Interviewer: The target is protein-L-isoaspartate carboxylmethyltransferase from Microbacterium, possibly a single domain of it, and the binder is a nanobody.

Target sequence: MPMPYRSSALLEAWLAEFTTDHALGGLVRVIPQDGTLGEDTGLIVFPLGGGTTSVYIEPVAVGDFRWRIHFEPREQEAVMSSAQVHAMAAELEMSAALCDFIEAKSAEHIAATKTA

Starting nanobody: QVQLQESGGGLVQAGGSLRLSCAASERSPSIRAMGWFRQGPGKEREFAAAIRLRNGYTYYADSVKGRFTISRDNDKNTVYLQMNSLKPDDTAVYYCAASKRILFLAEGGDEDVAYWGQGTQVTVSS

A model of the two together, with the target as the first chain:
């Protein structure tokens, strides 16, 4: 039996709920991907440092409530003012808070799917 | 250094099918995604399809969704593009691309492509 998938539509709903209590800095997007089992799936993208670092958030594995924040490699050295670094620290804190929120929602979703 | 070699291009009538292959010269753990871009006559090069190598998730441009299927064989370092229901507007040079970043391919631009193939011509006749 395939494990429950978190679709892009579900992730967009969770992001909307998160933004009720948090202002998201920069552009946070859910990008739909076509999974290997034909299910809709979402990838959360969060640009960091004015787009100098690309960050995405996805589950550890299909059906796992744990999510991980992935920092993609840079092509070039990032050179930032202290003000830019302060802004990036706030973005980092928000990414961790979002990941925590999505993990809680995932655990709830997976538990509800198993009992149904 | 990764080199990409396309094959499978050619001439086909509208409504027909072709299968493109792109073989990478070596395994590289830094490559996260592979896919295809295409450039039609007088047009800018545009994204067509991509696949994440780790998990097989795919992404398609709207113009090809439902007609093209990208797949992979990680043991052969090869990705495939099955093109069905071909139209004259699909006429283009098809370029294999490999990227070290999955985010760039999901956004549809070519700026983070690390390696390009030389291209293979696909011509769809009426």

Where is the site?

Designer: It spans several strands and their neighboring loops. All structures and effects here are computed, not measured, with each outcome resting on how a predicted interface is rated. Numbering is sequential along each chain, without an antibody scheme.

In the nanobody's CDR2, R52 forms a salt bridge with target E58, Y57 lies against target Q33 and G35, and T58 hydrogen-bonds to the backbone of target D34. In CDR3, R101 hydrogen-bonds to target S54, and E107 pairs with target R29. Binder I102, L103 and A106 rest on target Y56, V45 and I31, respectively.

Interviewer: What does R54S in CDR2 do?

Designer: Predicted affinity is essentially unchanged, so the starting design remains the incumbent, the best so far. Neither arginine nor serine holds a lasting target contact in this background.

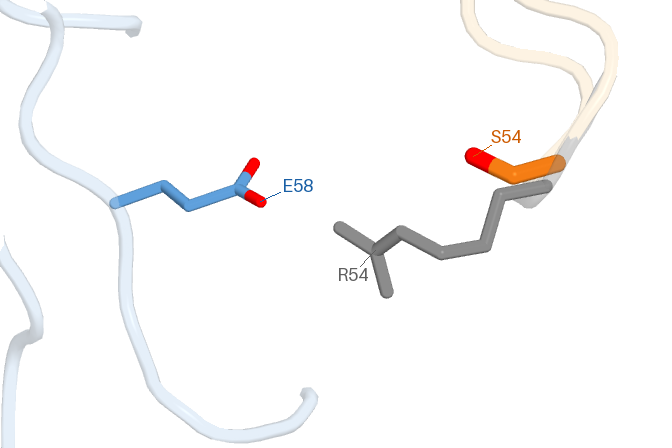
R54S near target E58, with the old side chain gray, the new one orange and the target blue. Each close-up shows one of several predicted models, with close polar atoms joined by dashes; the text counts only contacts that most of the models share.

Interviewer: And E107D in CDR3?

Designer: The variant is predicted to bind about as tightly and is set aside. Aspartate is shorter but keeps the salt bridge with target R29, suggesting that either acid can reach.

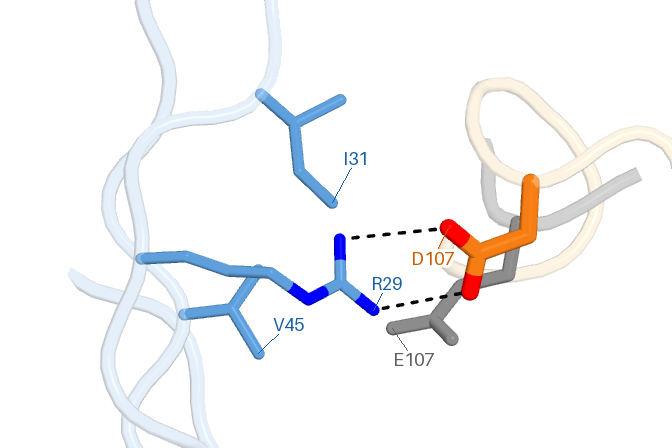
E107D with target R29, I31 and V45.

Interviewer: What about V113I, also in CDR3?

Designer: Predicted affinity rises, and this becomes the incumbent. Neither residue has a stable target contact, while binder D112 moves close to the similarly charged target E75. These contacts do not explain the gain.

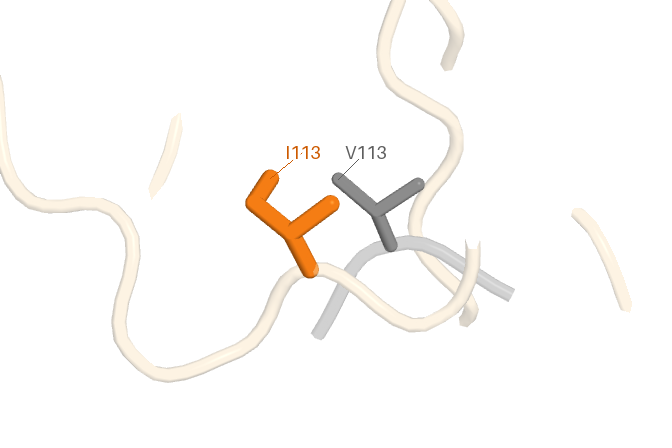
V113I, with no target residue near enough to draw.

Interviewer: How does S28N in CDR1 fare?

Designer: It leaves predicted affinity about level, and the incumbent stays. Neither side chain engages the target consistently. Elsewhere, binder Y57 gains contact with target T41, and binder R101 loses its hydrogen bond to target S54.

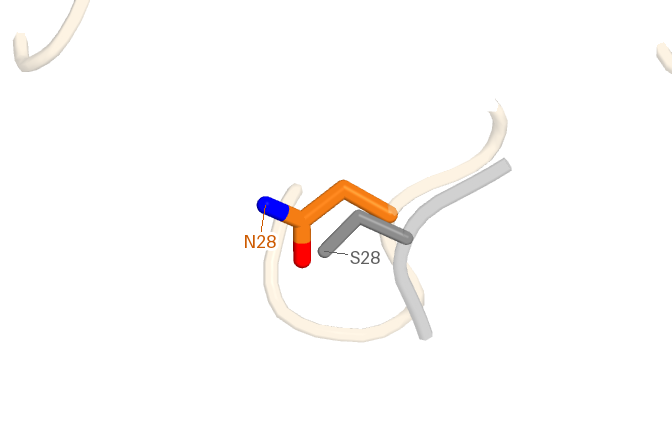
S28N, with no target residue within drawing range.

Interviewer: What happens with Y57R in CDR2?

Designer: Predicted affinity hardly moves, so tyrosine stays. Its ring lies against target Q33, G35 and T36. Arginine keeps Q33, forms a salt bridge with target E39 and hydrogen-bonds to the target backbone at D34 and D40. Other contacts shift too, with binder R101 losing target S54 and E72, so gains and losses may cancel.

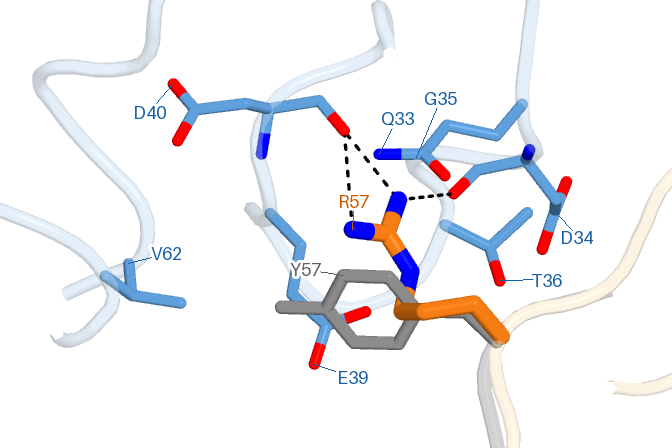
Y57R with target Q33, D34, G35, T36, E39 and D40.

Interviewer: And R52E in the same loop?

Designer: This variant is predicted to bind more weakly and is dropped. Glutamate hydrogen-bonds to target Q33, but puts a negative charge beside target E58, where arginine makes a salt bridge. Binder R54, which also pairs with E58 in the incumbent, loses that bridge. A new hydrogen bond from binder N55 to E58 apparently cannot compensate.

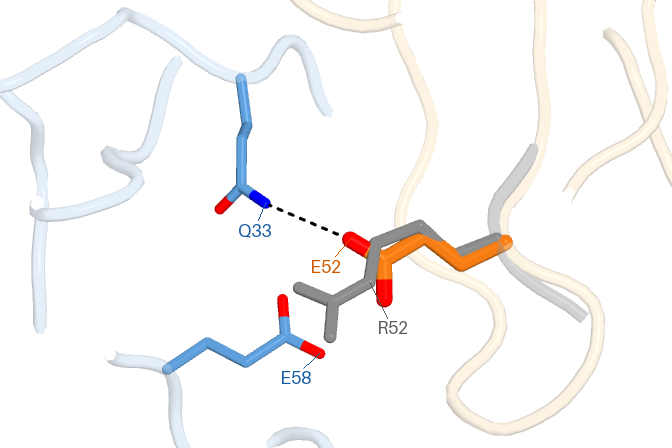
R52E with target Q33 and E58, the old binder overlaid on the new pose.

Interviewer: What does G56D do in CDR2?

Designer: It makes no real difference to predicted affinity and is not kept. Both glycine and aspartate only graze target T36. Binder D112 also parts from target E75, without evident benefit.

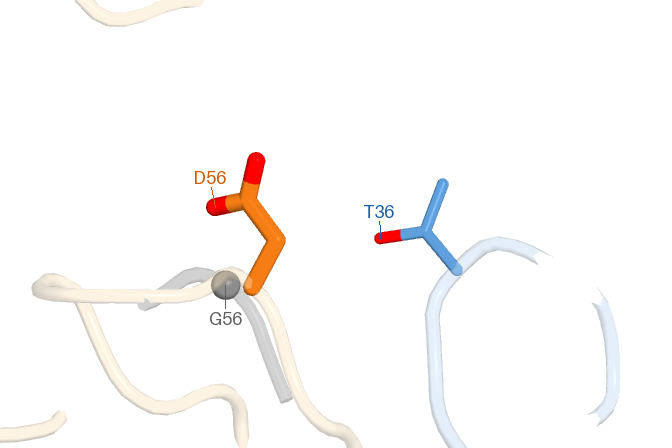
G56D beside target T36.

Interviewer: What about R52K/R101L, spanning CDR2 and CDR3?

Designer: Predicted affinity falls sharply, and the pair is discarded. In the incumbent, R52 bridges to target E58, while R101 hydrogen-bonds to target S54 and leans on E72. The variant cannot be placed reliably on the target, so its contacts are unknown, and neither substitution can be blamed alone.

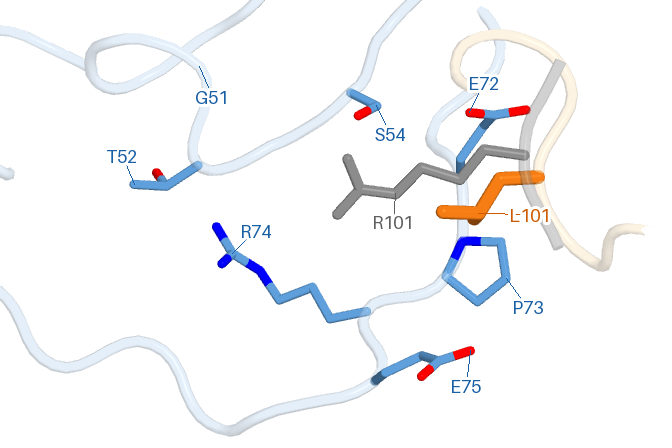
R101L with target S54, E72, P73 and E75.

Interviewer: How does Y57P compare?

Designer: Weaker binding is predicted, so the incumbent stands. Proline touches target Q33 but gives up G35 and T36, and binder R54 loses its bridge to target E58. The small, rigid residue probably covers this target loop less well than an aromatic ring.

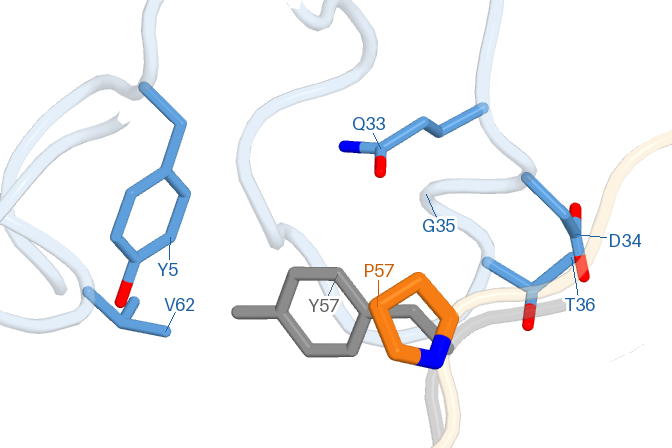
Y57P with target Q33, D34, G35 and T36.

Interviewer: And R101Y?

Designer: Predicted affinity falls, and the substitution is dropped. Tyrosine still rests on target E72, but trades the hydrogen bond to target S54 for one to the backbone of E75. Binder K100 gains a salt bridge with E75, while binder Y57 loses target T36. The ring may fit awkwardly, though these mixed changes give no clear cause.

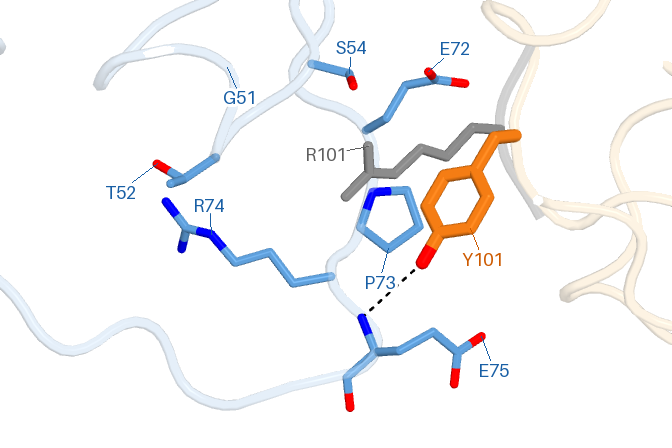
R101Y with target S54, E72, P73 and E75.

Interviewer: What comes of T58I in CDR2?

Designer: Predicted binding is much the same, so threonine stays. Isoleucine adds some packing against target D34 and preserves the hydrogen bond between their backbones, which needs no side-chain hydroxyl.

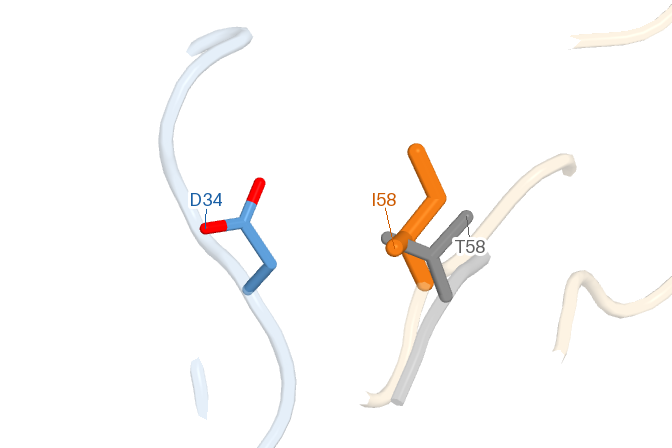
T58I beside target D34.

Interviewer: And F104K in CDR3?

Designer: The variant is predicted to bind more tightly, so F104K joins V113I in the incumbent. Neither phenylalanine nor lysine makes a persistent target contact. Binder R101 exchanges its hydrogen bond to target S54 for contact with P73 and a salt bridge with E75, while binder Y57 and A106 lose target T36 and I31, respectively. The benefit may be indirect, through how CDR3 settles.

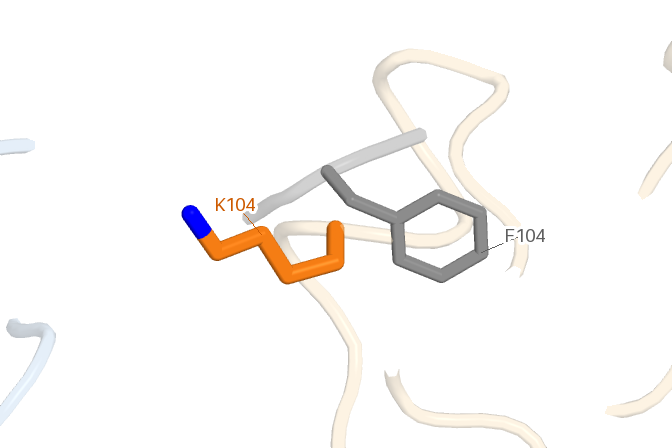
F104K, with no target residue close enough to show.

Interviewer: What do S28N/R54S do together?

Designer: Predicted affinity rises, and both are carried forward. Binder position 28 still has no lasting target contact. Serine at 54 gives up arginine's bridge to target E58, while binder K65 gains one with target D34. Each substitution is neutral alone in an earlier background, so neither can take the credit, and the contacts leave the cause uncertain.

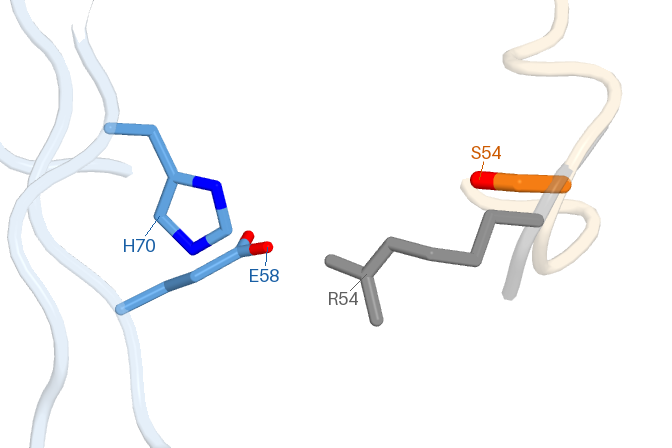
R54S with target E58 and H70.

Interviewer: What about R52Q?

Designer: There is a large fall in predicted affinity, so arginine stays. Glutamine preserves the hydrogen bond that R52 now makes to target Q33, but cannot form the salt bridge with target E58. Binder Y57 also loses target G35. Together with R52E, this suggests that the charge pairing is what matters here.

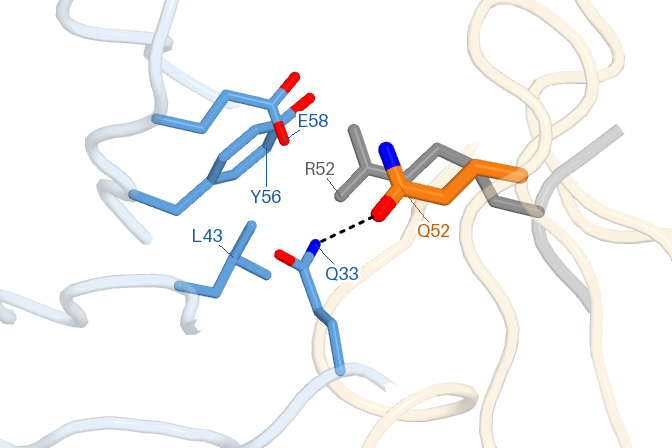
R52Q with target Q33, L43, Y56 and E58.

Interviewer: How does Y57R fare on this incumbent?

Designer: Here it is predicted to bind far more weakly and is rejected. Arginine again keeps target Q33, loses G35, and reaches E39 and the backbone of D34 and D40. Those contacts resemble the earlier ones and do not explain the difference. A substitution tolerated in one background can be costly in another.

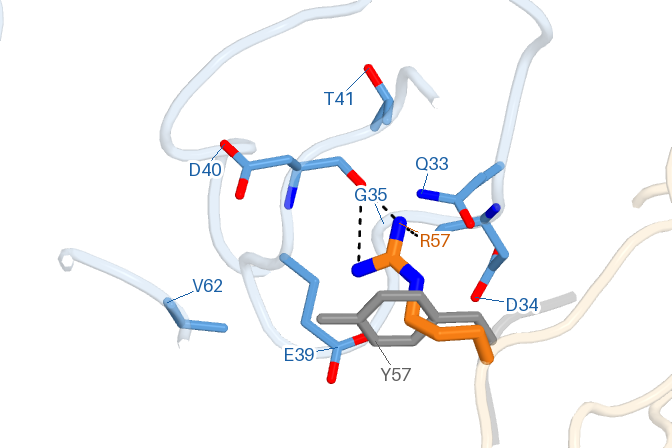
Y57R with target Q33, D34, G35, E39 and D40.

Interviewer: And Y57L?

Designer: Predicted affinity falls steeply, and tyrosine is retained. Leucine touches the same target residues, Q33 and G35, so the contact partners alone offer no explanation. A broad, flat ring may suit the backbone around that glycine better than a branched side chain does.

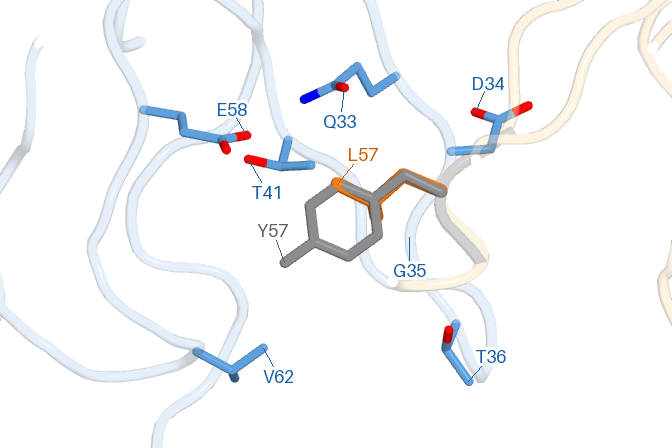
Y57L with target Q33, G35, T36 and V62.

Interviewer: What does R101I do?

Designer: Tighter binding is predicted, making this the incumbent. Isoleucine keeps arginine's contacts with target E72 and P73 but loses the salt bridge with E75. Binder R32 in CDR1 now pairs with E72 and rests on P73, and binder D112 is no longer near E75. A compact side chain may leave room for R32 where arginine and tyrosine do not. The earlier leucine cannot test that idea, because it comes with R52K.

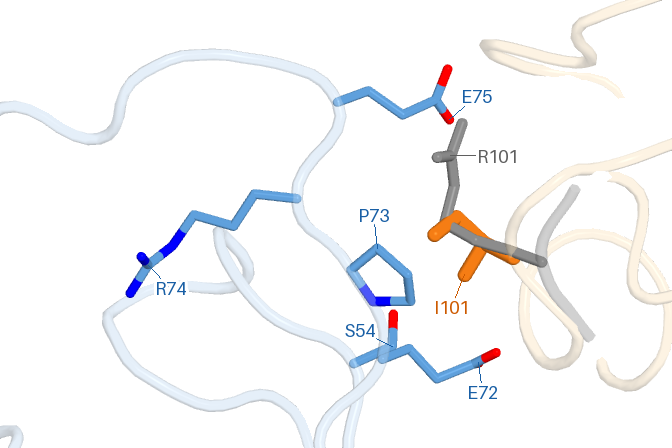
R101I with target S54, E72, P73 and E75.

Interviewer: And R32K/T58I?

Designer: Predicted affinity falls, so neither is kept. Lysine loses arginine's hold on target E72 and P73, while isoleucine maintains the backbone hydrogen bond with target D34. Since T58I alone is neutral earlier, R32K is the likelier cause, although it is never isolated and the background has changed.

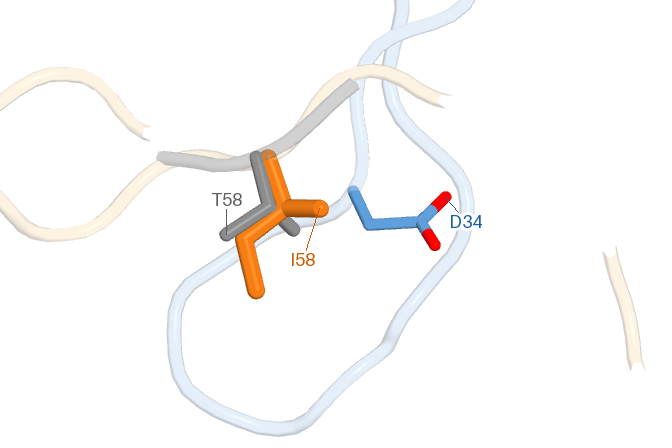
T58I next to target D34.

Interviewer: Which design is best overall?

Designer: The one carrying S28N/R54S/R101I/F104K/V113I. It is predicted to bind far more tightly than the start, with a confidently modelled interface.

Final nanobody: QVQLQESGGGLVQAGGSLRLSCAASERNPSIRAMGWFRQGPGKEREFAAAIRLSNGYTYYADSVKGRFTISRDNDKNTVYLQMNSLKPDDTAVYYCAASKIILKLAEGGDEDIAYWGQGTQVTVSS

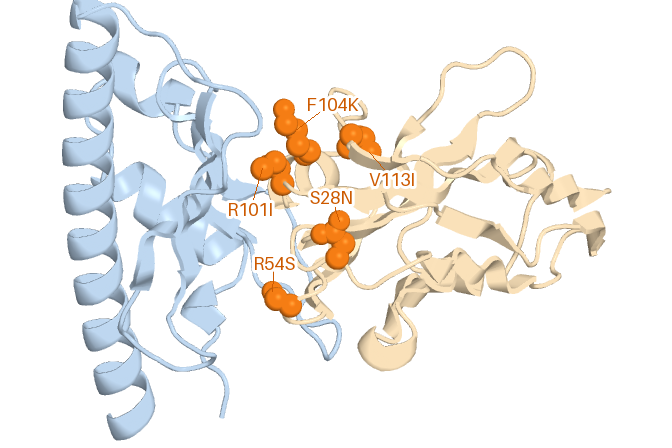
The whole final complex, with the target pale blue, the binder pale orange and side chains that differ from the start as orange spheres.

Interviewer: What does this target want from a binder?

Designer: In CDR2, the predictions favor arginine at 52 to pair with target E58, and tyrosine at 57 to cover target Q33, G35 and T36. Binder Y59 also engages Q33, while position 58 holds target D34 through its backbone.

In CDR3, they favor a compact hydrophobic isoleucine at 101 against target E72 and P73, with R32 from CDR1 supplying the positive charge. Binder I102 and L103 provide nonpolar cover around target Y56 and V45 and backbone hydrogen bonds to E72, and an acid at 107 meets target R29. Lysine at 104 and isoleucine at 113 are favored too, apparently indirectly.

The predictions argue against neutralizing or reversing the charge at binder position 52, replacing Y57 with proline, leucine or arginine, putting tyrosine at 101 and, less certainly, exchanging R32 for lysine.